Tuning a nanobody against a Nostoc TIR domain protein

The starting design is a nanobody that lays its CDR3 loop across a strand and a helix of a TIR domain-containing protein from an unclassified Nostoc. Every structure and binding outcome here is computed, and none is measured.

Target: MTDPQRYEENNEKALKKLAWTIQASQCQFKLILARCNYASLYDTLIEKLHKICECDINVFHLKESEMDLYNIMREESNDEVQVLMILGLESLYNLPQFWTSANYMHKEFFNNFSFPLVLWINNDVYQQMMQLAPDLENWATTINFLSCLFPSS

Starting nanobody: QVQLQESGGGLVQAGGSLRLSCTTSGFTFNTPAISWFRQAPGEEREFVGEIRWRRGTTRYADSVKGRFTISRDNAKNTFYLQMNSLKTEDTAVYYCARSYIYSRGYYPEEWFDPWGQGTQVTVSS

Structure prediction before any mutation:
């Protein structure tokens, strides 16, 4: 099997697992970490996900100055949301404050929201989460995507 | 295969009104959102507004809120963009597009399929 075909097969399995996890988490809060080290794939993976997930996908792309995940959840919540996906964590000016704030509020997510939250993150973002948001990370389900990073030759 | 076609563009005086149409055709399996975008020469496409099929919920860019209204006519398979109090900065090619992904402030082209071919709106002072 060639590396591009292996990545495609793994990412299809990861997308099916993500879709199943979202569908199984309806009407309850679930934190899901979609790990992919190549942020340029996020749009394509989400586009593929909508074709297999029987749910409406809501996406919020962070501005670089954003520091308050809980407030985003509160502002984006309504009775129509079936999943909220967050992009742009890798571009935040103050990722440490973002994680510290989210960790402080970790129980409030489960008390106040009734839909799955998907964070699209690379390894650096995830490693910082492990250091600064361990209580929040402890609640998370992680789904790993392979990055398609072949040298051009 | 779902196709979208815009119509109703033209020349209009500032302060005037214009209604654009987006006619859908072909098989529709899933309930979509229909979004309107516009693009002035040399600029990137800008989100104008959307209507969600399920509840008819609408959302608008701040630059057009209160002036533009999106509606639909299911009997005609048509979506409308009513543009009131037009300004010269509203001059653009207007596109309709279908998506199953709802987003705020981030609109990659691959989340929309199909795109209409566009209709020109020109607002003169």
């Amino acid at each position: 099997m060639t590396d591009p075909q292996r990545y495609e097969e793994n990412n299809e399995k990861a997308l099916k697992k993500l879709a199943w996890t979202i569908q199984a988490s309806q009407c309850q809060f679930k934190l899901i970490l979609a790990r992919c080290n190549y942020a340029s794939l996020y749009d394509t993976l989400i586009e593929k996900l909508h074709k297999i997930c029987e749910c409406d996908i809501n996406v919020f792309h962070l501005k670089e100055s954003e520091m308050d995940l809980y407030n985003i959840m509160r502002e984006e919540s309504n009775d129509e949301v079936q999943v909220l996906m967050i992009l742009g964590l890798e571009s935040l000016y103050n990722l440490p404050q973002f994680w510290t704030s989210a960790n402080y509020m970790h129980k409030e997510f489960f008390n106040n929201f009734s839909f799955p939250l998907v964070l699209w993150i690379n390894n650096d973002v995830y490693q910082q989460m492990m250091q600064l948001a361990p209580d929040l990370e402890n609640w998370a389900t992680t789904i790993n995507f392979l990055s398609c990073l072949f040298p051009s030759s | 295969q779902v196709q979208l076609q815009e119509s109703g563009g033209g020349l209009v005086q500032a302060g005037g009104s214009l209604r654009l149409s987006c006619t859908t055709s072909g098989f529709t399996f899933n309930t979509p959102a229909i979004s309107w975008f516009r693009q002035a020469p040399g600029e990137e496409r800008e989100f104008v507004g959307e209507i969600r099929w399920r509840r008819g919920t609408t959302r608008y860019a701040d630059s057009v809120k209160g002036r533009f209204t999106i509606s639909r006519d299911n009997a005609k398979n048509t979506f409308y963009l009513q543009m009131n109090s037009l300004k010269t900065e509203d001059t653009a090619v207007y596109y309709c597009a279908r998506s199953y992904i709802y987003s705020r402030g981030y609109y990659p082209e691959e989340w929309f399929d199909p795109w209409g071919q566009g209709t020109q709106v020109t607002v003169s002072s």

Numbering runs sequentially along each chain, without an antibody scheme. In CDR3, Y102 and R104 pair backbone to backbone with the target strand at I57 and V59, while I101, Y106 and W111 rest on the surface around target D43 and I46. In CDR2, R52, R54 and R55 form salt bridges with the target's acidic loop residues D56, D79 and E80.

The first mutant is F29S+E110I. Binder F29 has no stable target contact, while E110 hydrogen bonds to target T44 and sits against the negatively charged D43. The pair is predicted to bind better and becomes the baseline. I110 still packs against D43, and S29 stays unengaged. Relief of charge repulsion is a plausible reason, though the two mutations cannot be separated.

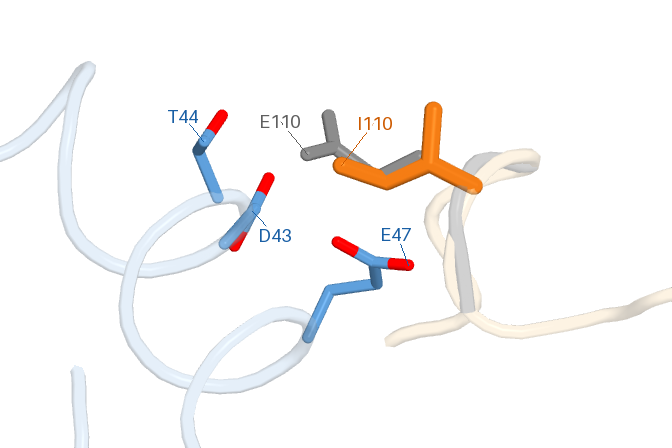
E110I beside target D43, T44 and E47, with the old side chain gray, the new one orange and target residues blue. In every panel, a dashed line is a polar contact in that particular model; the description keeps to bonds found in a majority of the models.

P32K replaces a CDR1 proline that has no lasting contact with the target. Predicted binding is far worse, and the baseline stands. The nanobody no longer takes a reliable position, so contacts offer no explanation.

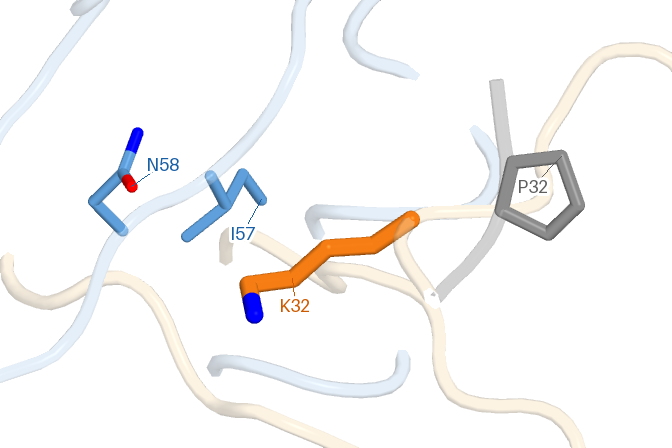
P32K laid onto the earlier pose, with target I57 and N58.

I101Y+S103I alters an isoleucine nestled against target I46, H50 and V59, and a serine that grazes V59. This mutant is also predicted to bind far worse, with no convincing placement. Tyrosine may be too bulky for the isoleucine's niche, but either mutation could be responsible.

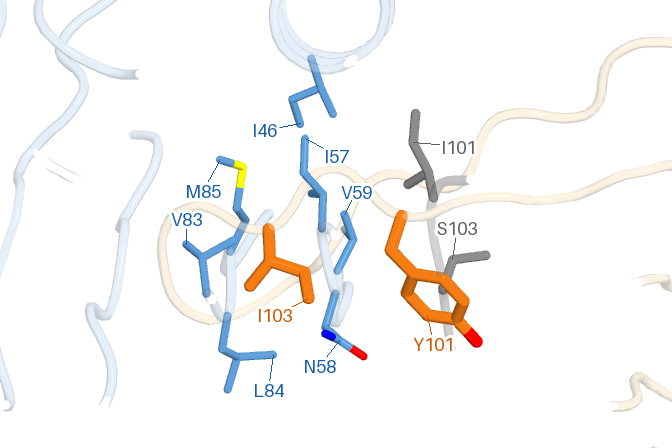
I101Y+S103I laid onto the earlier pose, with target I46, I57, N58, V59, V83, L84 and M85.

Y100L swaps a tyrosine lying against target H50 for leucine. It is predicted to bind better and joins the baseline. L100 keeps that packing and adds a backbone hydrogen bond to H50. Binder P32 now reaches H50 too, while I101 and Y102 meet target I57. The smaller side chain probably lets the loops settle closer.

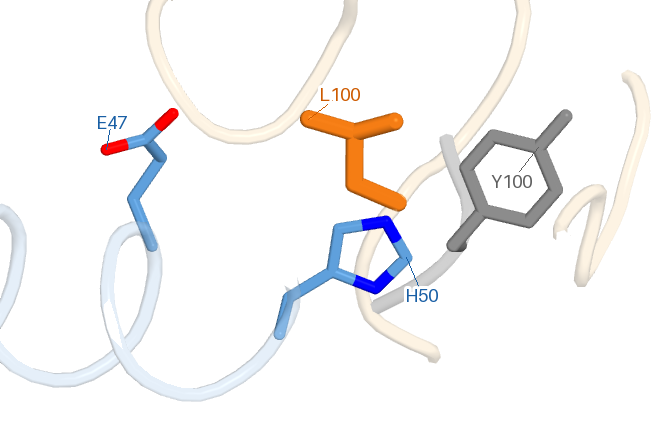
Y100L with target E47 and H50.

L100Y+I101V restores the tyrosine at target H50 and shortens the isoleucine touching I46, H50, I57 and V59. The result is predicted to bind far worse and has no dependable pose. The previous baseline docked with Y100 and differs only at position 101, which suggests that isoleucine's extra methyl group supplies important packing.

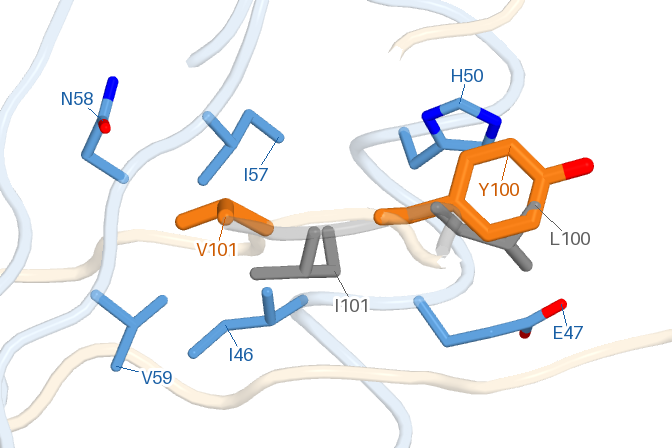
L100Y+I101V laid onto the earlier pose, with target I46, E47, H50, I57, N58 and V59.

N30D puts a negative charge on a CDR1 residue that only brushes target H50. Predicted binding is about the same, and the mutation is not kept. D30 makes no regular contact, so the original touch probably matters little.

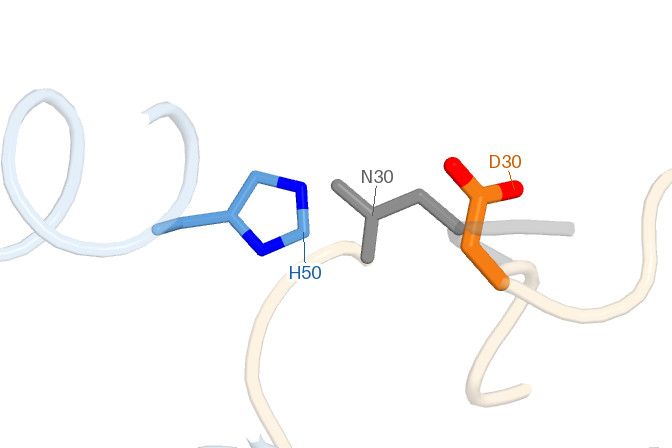
N30D with target H50.

I110V+W111S shrinks two neighbors. Binder I110 rests on target D43 and T44, while W111 hydrogen bonds to the D43 backbone and spreads over D43, I46, E47, V59 and L87. The mutant is predicted to bind far worse. No trustworthy pose emerges, and losing the broad indole ring is the likelier cause, though it is not isolated here.

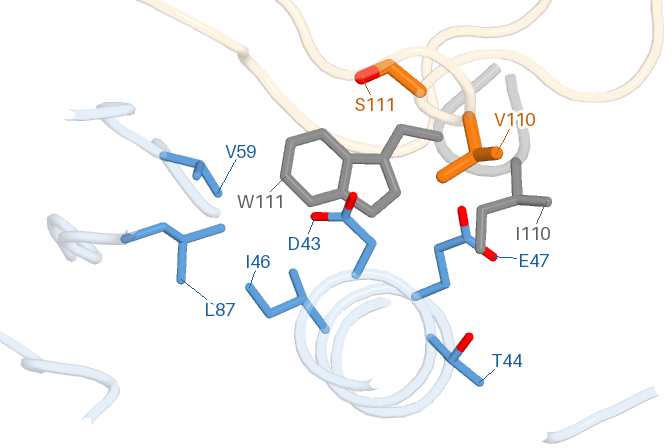
I110V+W111S with target D43, T44, I46, E47, V59 and L87.

L100Y+I110L changes the leucine on target H50 and the isoleucine on D43 and T44. This combination is predicted to bind worse. L110 touches D43 and E47, Y100 lacks the backbone hydrogen bond, and binder P32, R52 and Y102 lose contacts with target H50, N58 and I57, respectively. Undoing Y100L could account for the decline, leaving the effect of I110L unclear.

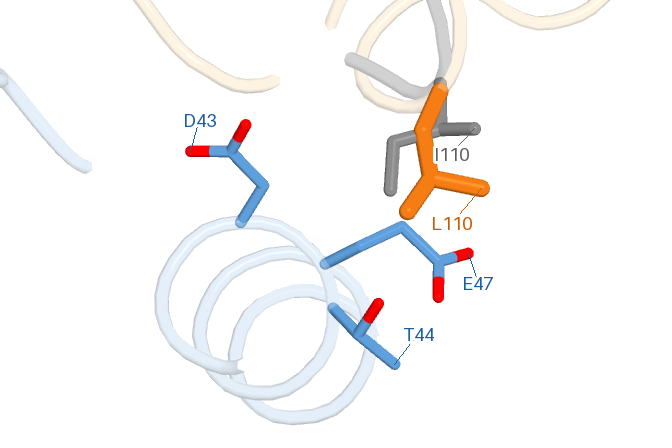
I110L with target D43, T44 and E47.

S103G removes a side chain at a position that just skims target V59. It is predicted to bind about as well as the baseline, which keeps its serine. Glycine makes the same faint contact, suggesting that the hydroxyl contributes little.

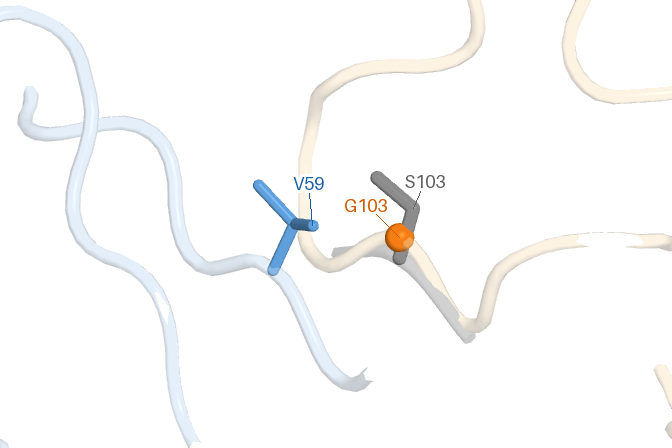
S103G with target V59.

L100Y+Y106D pairs the reversion at target H50 with a change to the tyrosine that hydrogen bonds to D43 and lies against D43, H61 and L87. Binding is predicted to be far worse, and the placement is uncertain. Only Y106D separates this mutant from the previous baseline, so the likely trouble is trading an aromatic ring for a negative charge near D43.

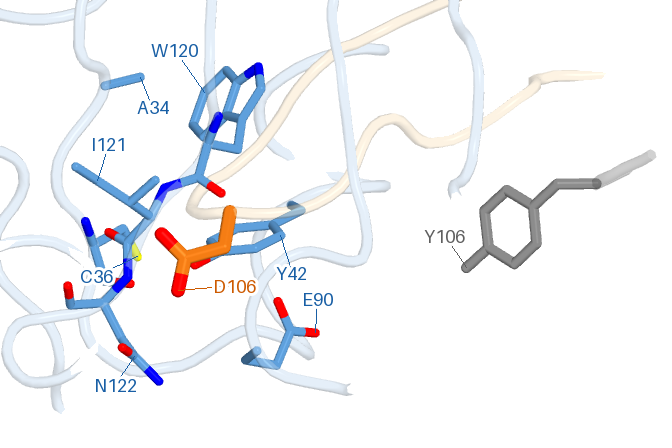
Y106D laid onto the earlier pose, with target A34, C36, Y42, E90, W120, I121 and N122.

R104K replaces an arginine that bonds to the target's V59 backbone and both packs and forms a salt bridge with E76. Predicted binding hardly moves, and arginine stays. Lysine retains only the salt bridge, so positive charge may be the main requirement here.

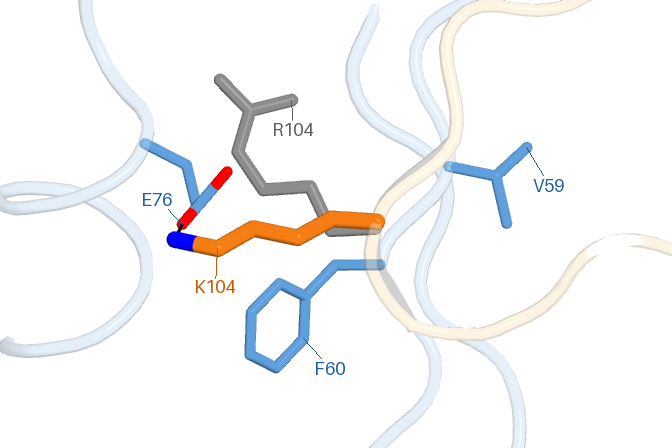
R104K with target V59, F60 and E76.

N30T+I110Y changes the asparagine at the fringe of target H50 and the isoleucine on D43 and T44. The mutant is predicted to bind far worse. Y110 hydrogen bonds to D43 and T44, and binder R104 gains a backbone bond to target H61, but binder P32, Y102 and W111 lose their packing on H50, I57 and L87, respectively. The large ring may shift the loop, although N30T could contribute. Added hydrogen bonds do not guarantee a better prediction.

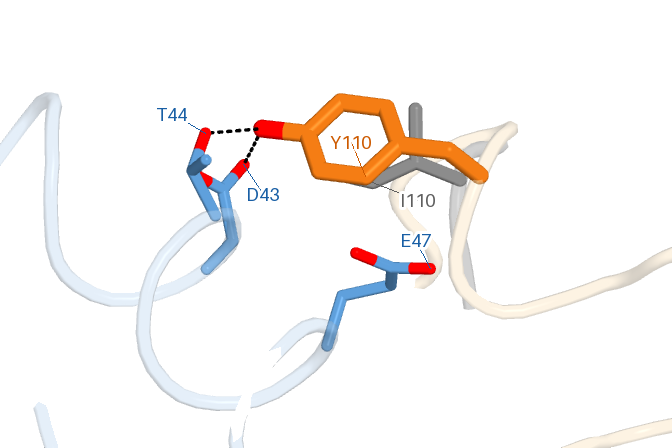
I110Y with target D43, T44 and E47.

R52N+W111H alters the arginine linked to target N58 and E80, along with the tryptophan spanning helix and strand. It too is predicted to bind far worse. N52 disengages and H111 holds only D43, while binder Y106 and I110 pick up target V59 and E47. The lost salt bridge and the lost hydrophobic cover may both matter.

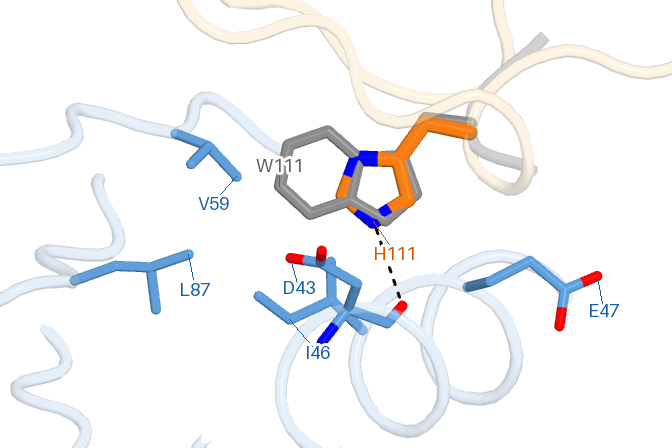
W111H with target D43, I46, E47, V59 and L87.

R54H exchanges the arginine that forms a salt bridge with target D56. Predicted binding is essentially unchanged, and the baseline stays. H54 makes no consistent contact, so this bridge seems dispensable, as charge pairs exposed to water often are.

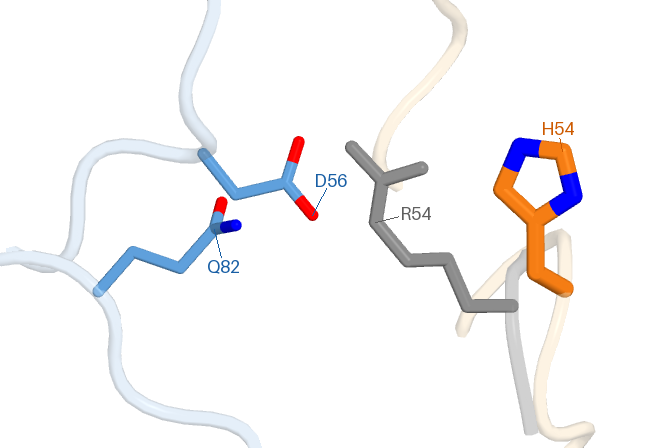
R54H with target D56 and Q82.

P32K comes up again, now on a baseline where the proline touches target H50. This time it is predicted to bind about the same, and it is not adopted. K32 forms a salt bridge with target D56, while binder R52 lets go of N58 and E80 and Y102 loses its packing on I57, so gains and losses may cancel. Only Y100L distinguishes the two P32K mutants, and its closer fit may be what makes the lysine tolerable.

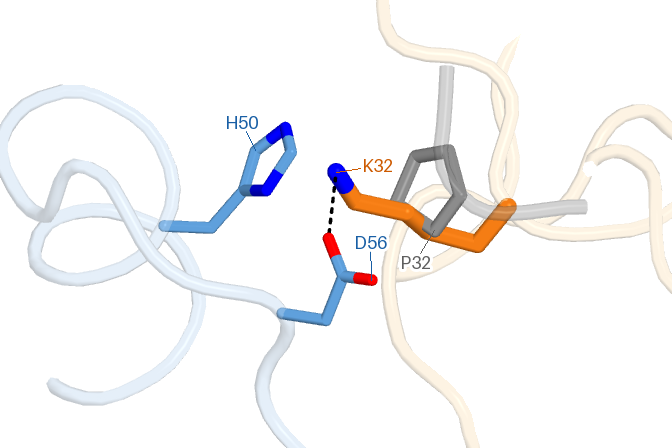
P32K with target H50 and D56.

W111Y puts a smaller aromatic in place of the tryptophan covering target D43, I46, E47, V59 and L87. It is predicted to bind worse. Y111 hydrogen bonds to D43 and still meets I46 and V59, but misses E47 and L87. With nothing else changed, this suggests that the full breadth of the indole counts.

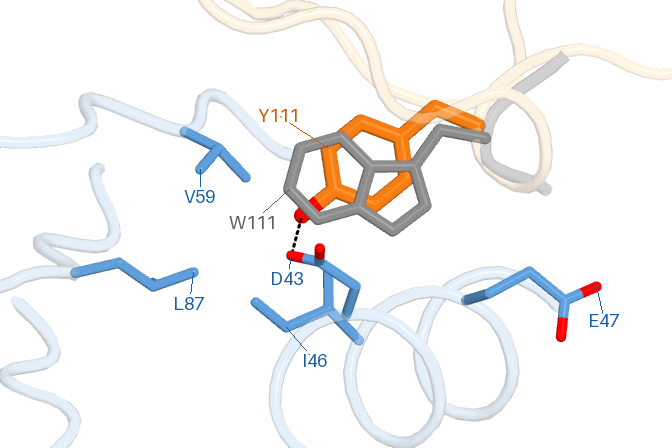
W111Y with target D43, I46, E47, V59 and L87.

The best design overall is F29S+Y100L+E110I. It is predicted to bind far better than the start, with a confidently modelled interface.

Final nanobody: QVQLQESGGGLVQAGGSLRLSCTTSGFTSNTPAISWFRQAPGEEREFVGEIRWRRGTTRYADSVKGRFTISRDNAKNTFYLQMNSLKTEDTAVYYCARSLIYSRGYYPEIWFDPWGQGTQVTVSS

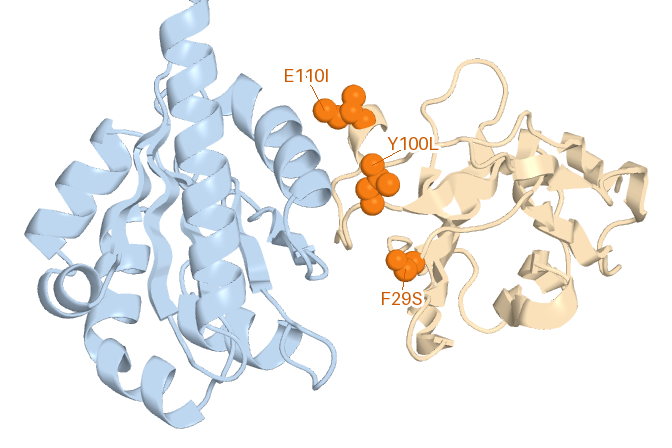
The whole final complex, with the target pale blue, the binder pale orange and the side chains changed by F29S+Y100L+E110I as orange spheres.

The predictions favor a CDR3 that pairs its backbone with the target strand at I57 and V59 and covers the hydrophobic surface around I46 and L87. On the binder, that means isoleucine at 101, tyrosine at 106 and tryptophan at 111, with Y102 along the strand. Leucine is preferred to tyrosine at 100, against target H50. A medium-sized, uncharged side chain such as isoleucine appears to suit 110, although that position is never changed alone.

Positive charge suits the acidic rim, with arginine or lysine at binder 104 facing target E76 and the CDR2 arginines facing D79 and E80. Binder positions 30, 54 and 103 each tolerate the single mutation tried. The predictions argue against acidic side chains near target D43, against resizing binder I101 or shrinking W111, and, more tentatively, against a bulky ring at 110.